# A nanobody against a LuxR family regulator

The target is a LuxR family transcriptional regulator from Pseudomonadota, and the sequence used may represent just one domain.

Target sequence: MLGPGVDKGDLPKFTKRELDVLSWTSQGKTAWEVSVILGMSEKTVNFHLGNAMRKLGVTSKHQAVLKCVAAGLL

Starting nanobody (VHH), numbered sequentially along the chain: QVQLQESGGGLVQAGGSLRLSCAASGSIGGIHAAGWYRQAPGKQRELVAHSPNEGLLTYADSVKGRFTISRDNAKNTVYLQMNSLKPEDTAVYYCNAALDDSPDYVTLYWGQGTQVTVSS

The two are predicted to dock like this:
């Protein structure tokens, strides 16, 4: 990377579905609301959210969203 | 291969305007989220404006009403219109953007920065 220095908090790569779920969650949508918006089951929404949380090493969706918003990903 | 390049910086008198551009180059499918940050000498980098993939634009309090973030998705370019510039806006301005740079993933990139200097 040739821009500003990168700290240890750099984000992992996310799939497009993980990013979509994170994005709507960051705007206060529940898993059910996200499922309706994206046209998938709540189970699938929670699967993507869980994967994103695992990649970030966090145990709550609020922590996941906070990390991603702070980095400018969302 | 994938890069962000800022342009449009320079020297301007207080009260003037500048339009910064941030062009994404390389093979990408589009821009998800994008933002502008600035860093003055001896200070930490701060958020100036952010355009999320979905939702409301965010601005630093110090620039609200004077700066506007926008996009041209056809050109994969993000803009910062800066009006009513003040000397305290002097900084290196950086863009970042979450780019659709592969079939499966989105990646966050940073530009190299462009200098904005506002004289009194």
């Amino acid at each position: 990377m040739l821009g500003p220095g990168v700290d240890k908090g750099d984000l992992p790569k996310f799939t497009k579905r993980e990013l979509d779920v994170l994005s709507w969650t960051s705007q206060g949508k529940t898993a059910w609301e996200v499922s309706v918006i994206l046209g998938m089951s709540e189970k699938t929404v929670n699967f993507h959210l869980g994967n994103a949380m695992r990649k970030l090493g966090v145990t709550s969706k609020h922590q996941a969203v906070l990390k991603c918003v702070a980095a400018g990903l969302l | 291969q994938v890069q962000l390049q800022e342009s449009g910086g320079g020297l301007v008198q207080a009260g003037g305007s500048l339009r910064l551009s941030c062009a994404a180059s390389g093979s990408i499918g589009g821009i998800h989220a994008a933002g502008w940050y600035r860093q003055a000498p001896g200070k930490q980098r701060e958020l100036v404006a952010h355009s999320p993939n979905e939702g409301l634009l965010t601005y630093a309090d110090s620039v609200k009403g004077r700066f506007t973030i926008s996009r041209d998705n056809a050109k994969n370019t993000v803009y910062l219109q800066m009006n009513s510039l003040k000397p305290e806006d002097t900084a290196v301005y950086y863009c970042n953007a979450a780019l659709d740079d592969s079939p499966d993933y989105v990646t966050l990139y940073w530009g190299q920065g462009t200098q904005v200097t506002v004289s009194s």

The site includes the target's Lys13–Thr15 loop, a helical stretch from Lys16 to Gln27, and the chain's tail, Ala71–Leu74. All structures and binding effects here are computed predictions, not experimental results. Each round makes substitutions in the reference, the best design so far, and is compared with it.

## CDR3 along the target's loop and tail

In round 1, Y105G is predicted to leave binding about the same, so the reference stays. CDR3's Tyr105 lies against the target's Lys13, Phe14 and Thr15, which glycine only grazes. Binder Asp101 and Ser102 gain polar contacts with target Lys13, perhaps offsetting the missing ring and the backbone hydrogen bonds lost at target Lys16.

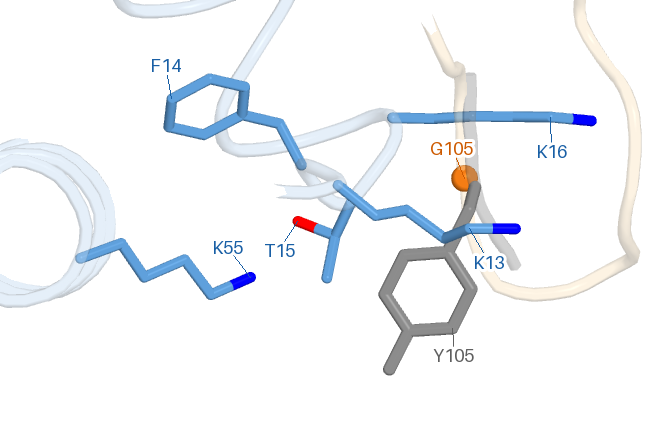
Y105G near target Lys13 through Lys16, with the old side chain gray, the new one orange and target residues blue. Each close-up shows one of several predicted models, with close polar atoms joined by dashes; only those that persist from model to model count as bonds in the text.

Round 2 combines Y105S and L108D, which are predicted to diminish binding greatly. The variant has no reliable modelled placement. Since position 105 tolerates glycine, suspicion falls on the charge replacing CDR3's Leu108, which rests on the target's nonpolar Ala71 and Leu73.

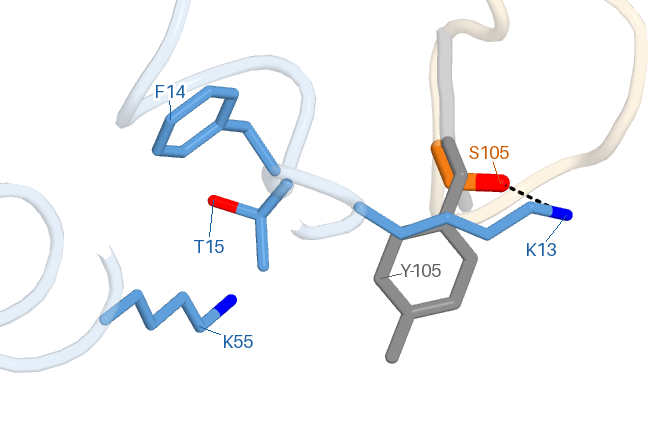
Y105S beside target Lys13, Phe14 and Thr15.

V106Y, in round 3, is predicted to impair binding severely. CDR3's Val106 forms a backbone-to-backbone hydrogen bond with target Phe14 and nestles against Leu19. No dependable pose emerges with tyrosine, whose ring may be too bulky to let the backbones meet.

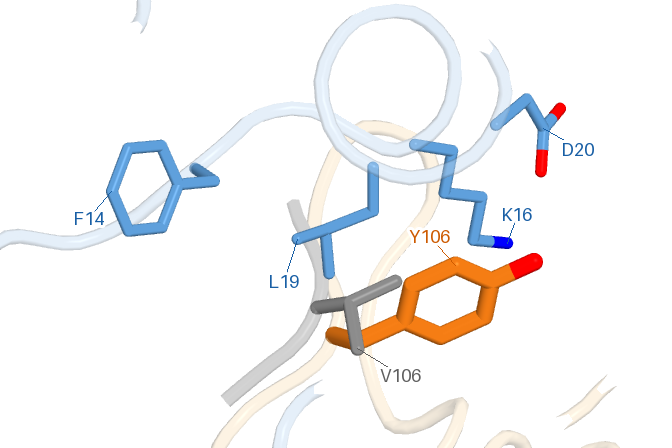
V106Y with target Phe14, Lys16, Leu19 and Asp20.

Round 4 brings G55R, Y105F and L108I, together predicted to diminish binding. They add a large cation where CDR2 brushes target Gln27, remove a hydroxyl near the target's loop and reshape the side chain facing its tail. The pose is uncertain, and the effects cannot be separated.

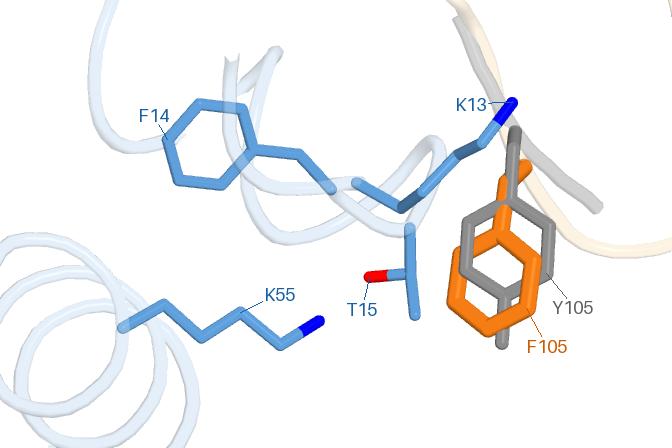
Y105F next to target Lys13, Phe14 and Thr15.

Alone in round 5, L108V is predicted to impair binding, again without a trustworthy pose. Valine is nonpolar but shorter, and may fail to reach target Ala71 and Leu73 as leucine does.

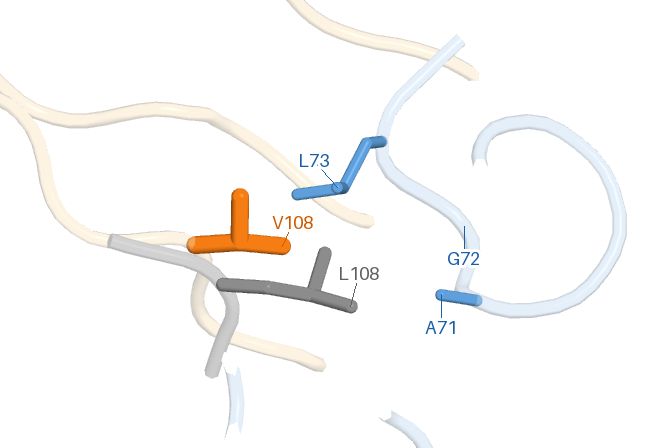
L108V facing target Ala71, Gly72 and Leu73.

## Around the target's helix and tail

For round 6, H32Y with P52E is predicted to diminish binding sharply. CDR1's His32 sits against target Leu19, and CDR2's Pro52 skims target Leu74. The variant cannot be placed with confidence; a larger ring or a charge beside leucine could each be responsible.

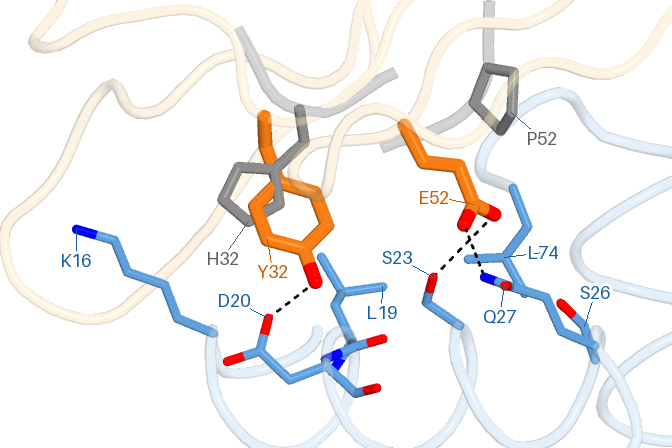
H32Y and P52E among target Leu19, Asp20, Ser23, Gln27 and Leu74.

Round 7's P52K, S102A and Y105S are predicted to impair binding. The lysine only skims target Ser23, Gln27 and Leu74, CDR3's Ala102 loses the hydrogen bond to target Lys16, and Ser105 hardly meets the target's loop. The nanobody shifts, gaining hydrogen bonds to target Asp20 and Gly72. These apparently do not make up for the packing lost on the tail and the hydrogen bond lost at target Gln27.

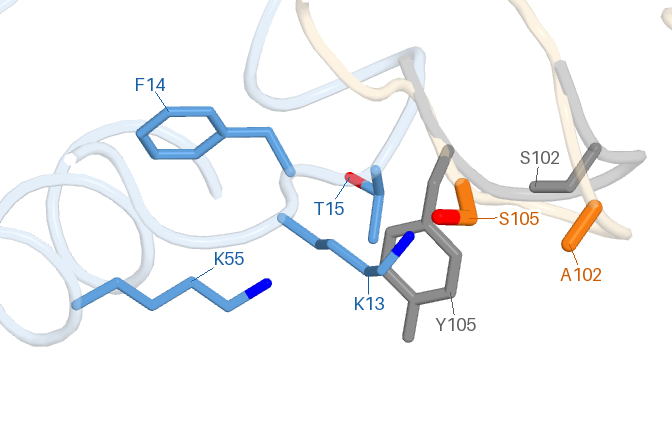
Y105S and S102A, shown with target Lys13, Phe14 and Thr15.

With L108K in round 8, binding is predicted to diminish greatly, and no convincing pose remains. Lysine has the length that valine lacks, but its charge probably suits target Ala71 and Leu73 poorly.

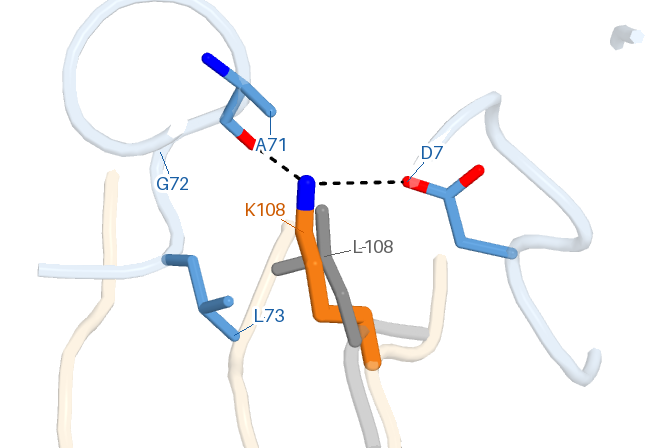
L108K near target Asp7, Ala71, Gly72 and Leu73.

## CDR3 and the neighboring CDRs

Round 9 makes T107A, which is predicted to boost binding greatly and becomes the reference. This CDR3 position only grazes target Lys13, before and after. The gains lie elsewhere: binder Asp101 packs against Lys13 and forms a salt bridge with it, while binder Ala98 settles onto target Leu73. Removing threonine's branched side chain may let the loop seat more closely.

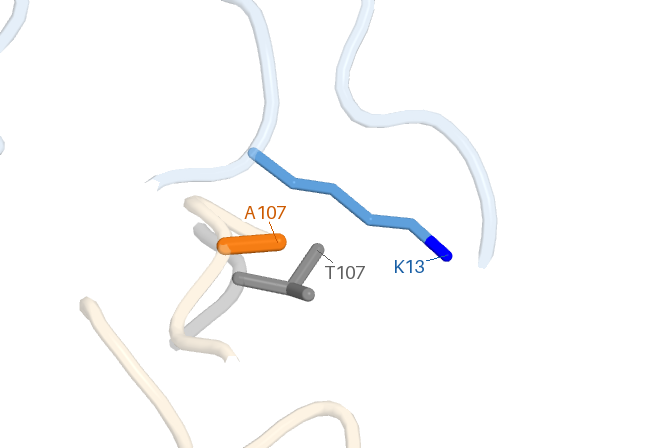
T107A beside target Lys13.

In round 10, P52L, L56I and V106I are predicted to impair binding. In CDR2, Leu52 now presses on target Leu74, and the previously unengaged position 56 reaches target Gln27. Ile106 keeps valine's contacts with target Phe14, Lys16 and Leu19. Despite further gains at target Pro4 and Gly72, binder Ala33 and Ala98 lose their packing on the tail and Pro103 its hydrogen bond to target Lys16, possibly tipping the balance.

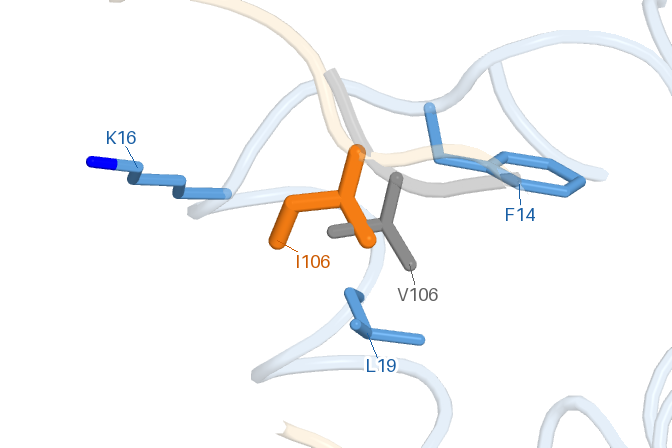
V106I against target Phe14, Lys16 and Leu19.

V106F follows in round 11 and is predicted to diminish binding drastically, leaving no reliable pose. Phenylalanine lacks tyrosine's hydroxyl yet fares similarly, suggesting that ring bulk is the problem beside target Lys16 and Leu19.

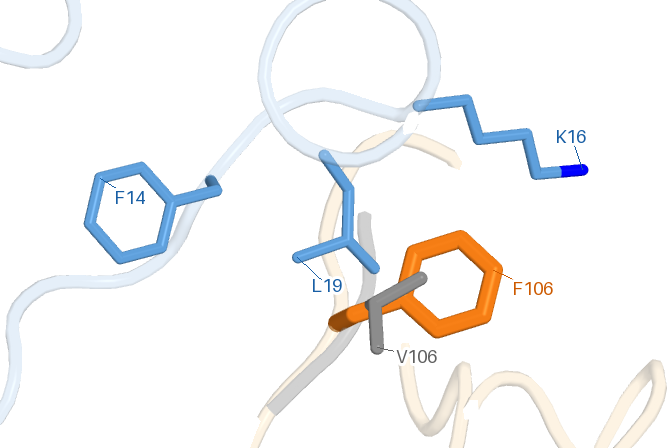
V106F with target Phe14, Lys16 and Leu19.

The round 12 pair, A33D and P103S, is predicted to impair binding severely. CDR3's Ser103 retains the backbone hydrogen bond to target Lys16. In a shifted pose, however, CDR1's position 33 moves from target Leu74 to Leu19, bringing its new negative charge close to target Asp20. Repulsion is a plausible cause, and contacts with target Ala71, Gly72 and Leu73 are also lost.

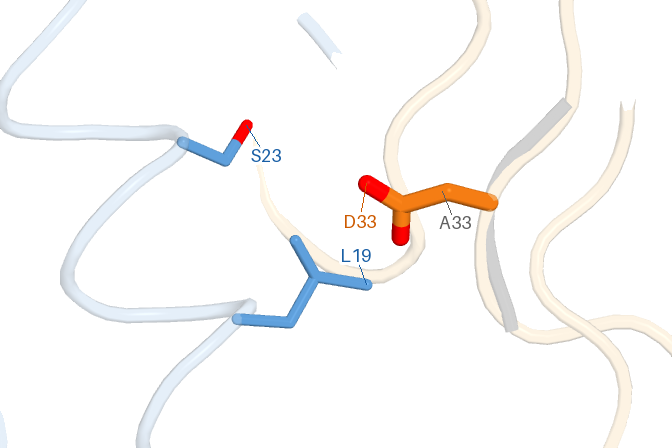
A33D near target Leu19 and Ser23, with the old binder laid onto the new pose.

Together, P52D, L57T and A98G in round 13 are predicted to diminish binding. Asp52 skims target Leu74 as proline does, and CDR2's position 57 remains unengaged. Gly98 lacks the methyl group that rests on target Leu73, a loss that may outweigh a new hydrogen bond from binder His50 to the Leu74 backbone.

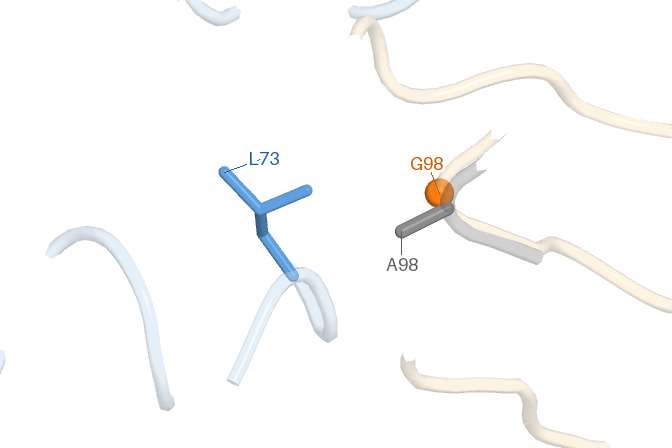
A98G opposite target Leu73.

Round 14 changes CDR3 with N96Q, Y105L and V106E, and binding is predicted to diminish steeply. The pose is unresolved. Glutamine lengthens the side chain that hydrogen-bonds to target Ala71's backbone, leucine replaces the ring on the target's loop, and glutamate puts charge where valine meets target Leu19. Any of these could contribute.

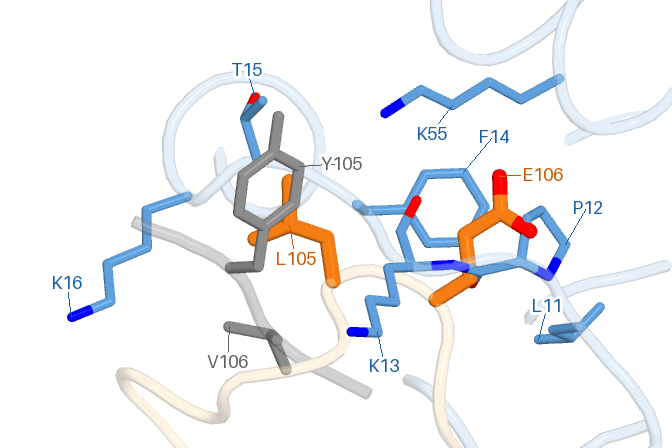
V106E and Y105L near target Lys13 through Lys16, with the variant laid onto the earlier design's pose.

A33L, S102L and L108E, in round 15, are predicted to impair binding greatly, with no credible placement. The leucines add bulk near target Leu74 and Lys16. Glutamate replaces the nonpolar contact with target Ala71 and Leu73, echoing the other charges at position 108, though its effect is not isolated.

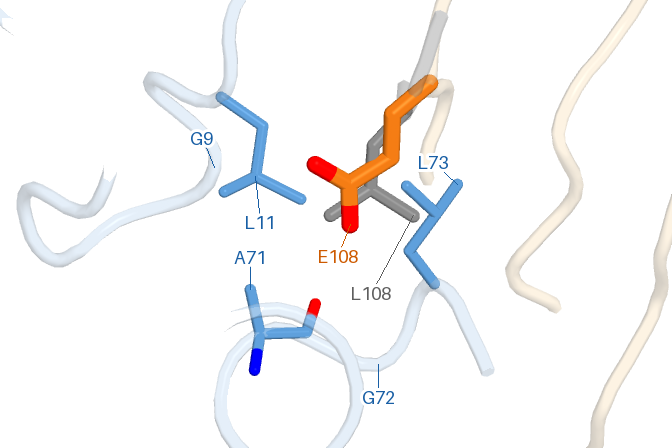
L108E near target Leu11, Ala71, Gly72 and Leu73.

## CDR1 and CDR2 along the target's helix

Round 16 combines A33P, L56I and V106I, which are predicted to improve binding and give a new reference. The pose shifts, and position 33 trades target Leu74 for Leu19, a good match for proline's nonpolar ring. Ile56 makes a backbone hydrogen bond with target Gln27, binder Pro52 packs there too, and Ile106 preserves valine's contacts. Along the tail, some contacts give way to hydrogen bonds from binder Tyr37 and Asn96 to target Gly72's backbone. Both isoleucines also appear in round 10, so their value seems to depend on the accompanying substitution.

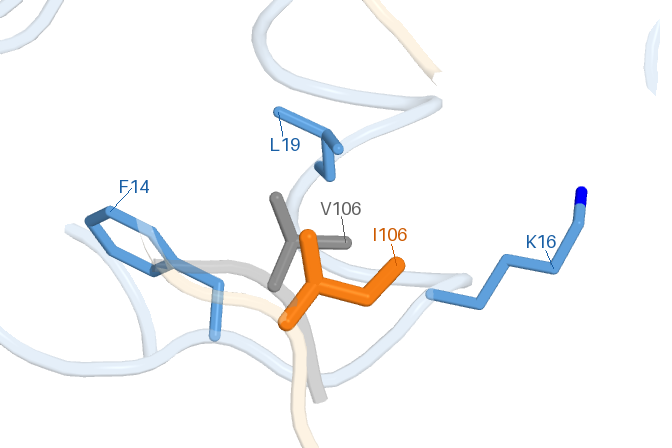
V106I alongside target Phe14, Lys16 and Leu19.

In round 17, P52L and G55F are predicted to boost binding, and both are carried forward. Leu52 spans target Ser23 and Gln27, extending proline's contact with Gln27. Position 55 goes from brushing target Trp24 and Gln27 to having no consistent contact, so any benefit from phenylalanine may be indirect. Binder Ile56 swaps its hydrogen bond to Gln27 for packing, Glu54 lets go of the helix, and His50 bonds to target Leu73's backbone. Leu52 faces the tail in round 10, so the shifted pose may be what makes it useful here.

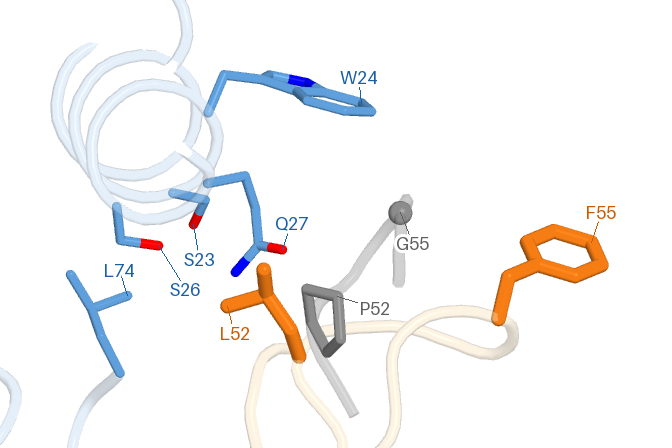
P52L and G55F with target Ser23, Trp24, Gln27 and Leu74.

L52V, in round 18, is predicted to diminish binding. Valine keeps the contact with target Ser23 but no longer packs against Gln27, suggesting that leucine's extra reach matters.

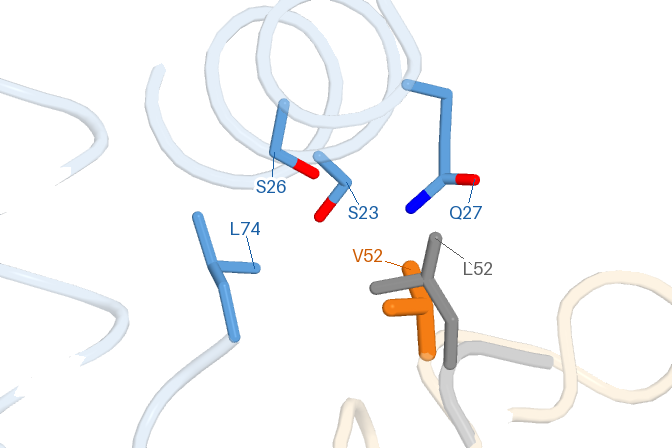
L52V near target Ser23, Ser26, Gln27 and Leu74.

## The contacts at target Leu19 and Lys13

Round 19 introduces P33S, D101I and Y105R, jointly predicted to impair binding severely. No firm pose is found. Serine removes the ring resting on target Leu19, isoleucine cannot form the salt bridge with target Lys13, and arginine brings a like charge near that lysine. Their individual effects are unknown.

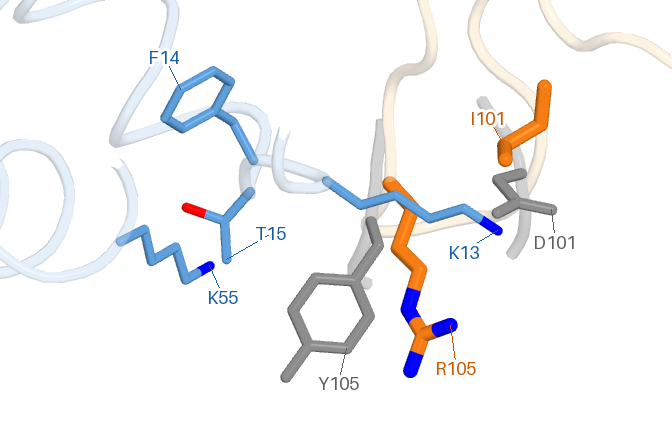
Y105R and D101I, shown with target Lys13, Phe14 and Thr15.

## What the target wants from a binder

The best design comes from round 17 and carries A33P, P52L, G55F, L56I, V106I and T107A. It is predicted to bind far better than the start, with a confidently modelled interface.

Final sequence: QVQLQESGGGLVQAGGSLRLSCAASGSIGGIHPAGWYRQAPGKQRELVAHSLNEFILTYADSVKGRFTISRDNAKNTVYLQMNSLKPEDTAVYYCNAALDDSPDYIALYWGQGTQVTVSS

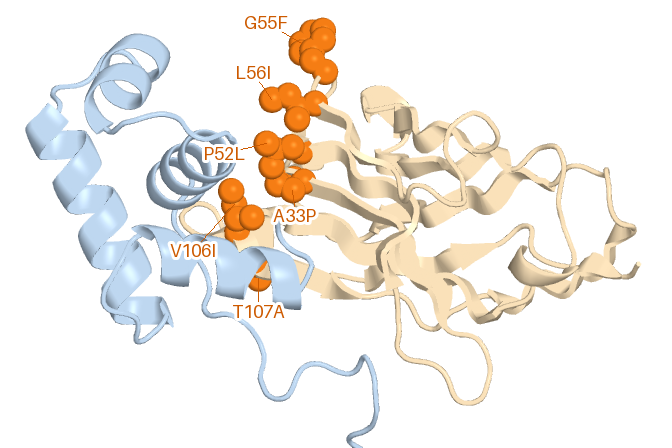
The final complex, with the target pale blue, the binder pale orange and side chains that differ from the start as orange spheres.

Along the target's loop, the predictions favor a small alanine at binder position 107, an acidic Asp101 paired with target Lys13, and valine or isoleucine at 106, whose backbone bonds to target Phe14. Binder Tyr105 covers target Lys13 and Thr15, although its ring appears dispensable in the starting design.

On the helix, they favor binder His32 and Pro33 against target Leu19, a leucine at 52 reaching target Ser23 and Gln27, and Ile56 against target Trp24 and Gln27. The target's tail is held by binder Leu108 and by backbone-directed hydrogen bonds from Tyr37, His50 and Asn96, while binder Arg45 bonds to the backbone of target Gly5.

The predictions argue against aromatic rings at binder position 106, charge at 108 and shortening either leucine, 52 or 108, to valine. With less certainty, they also disfavor an acidic residue at 33, near target Asp20.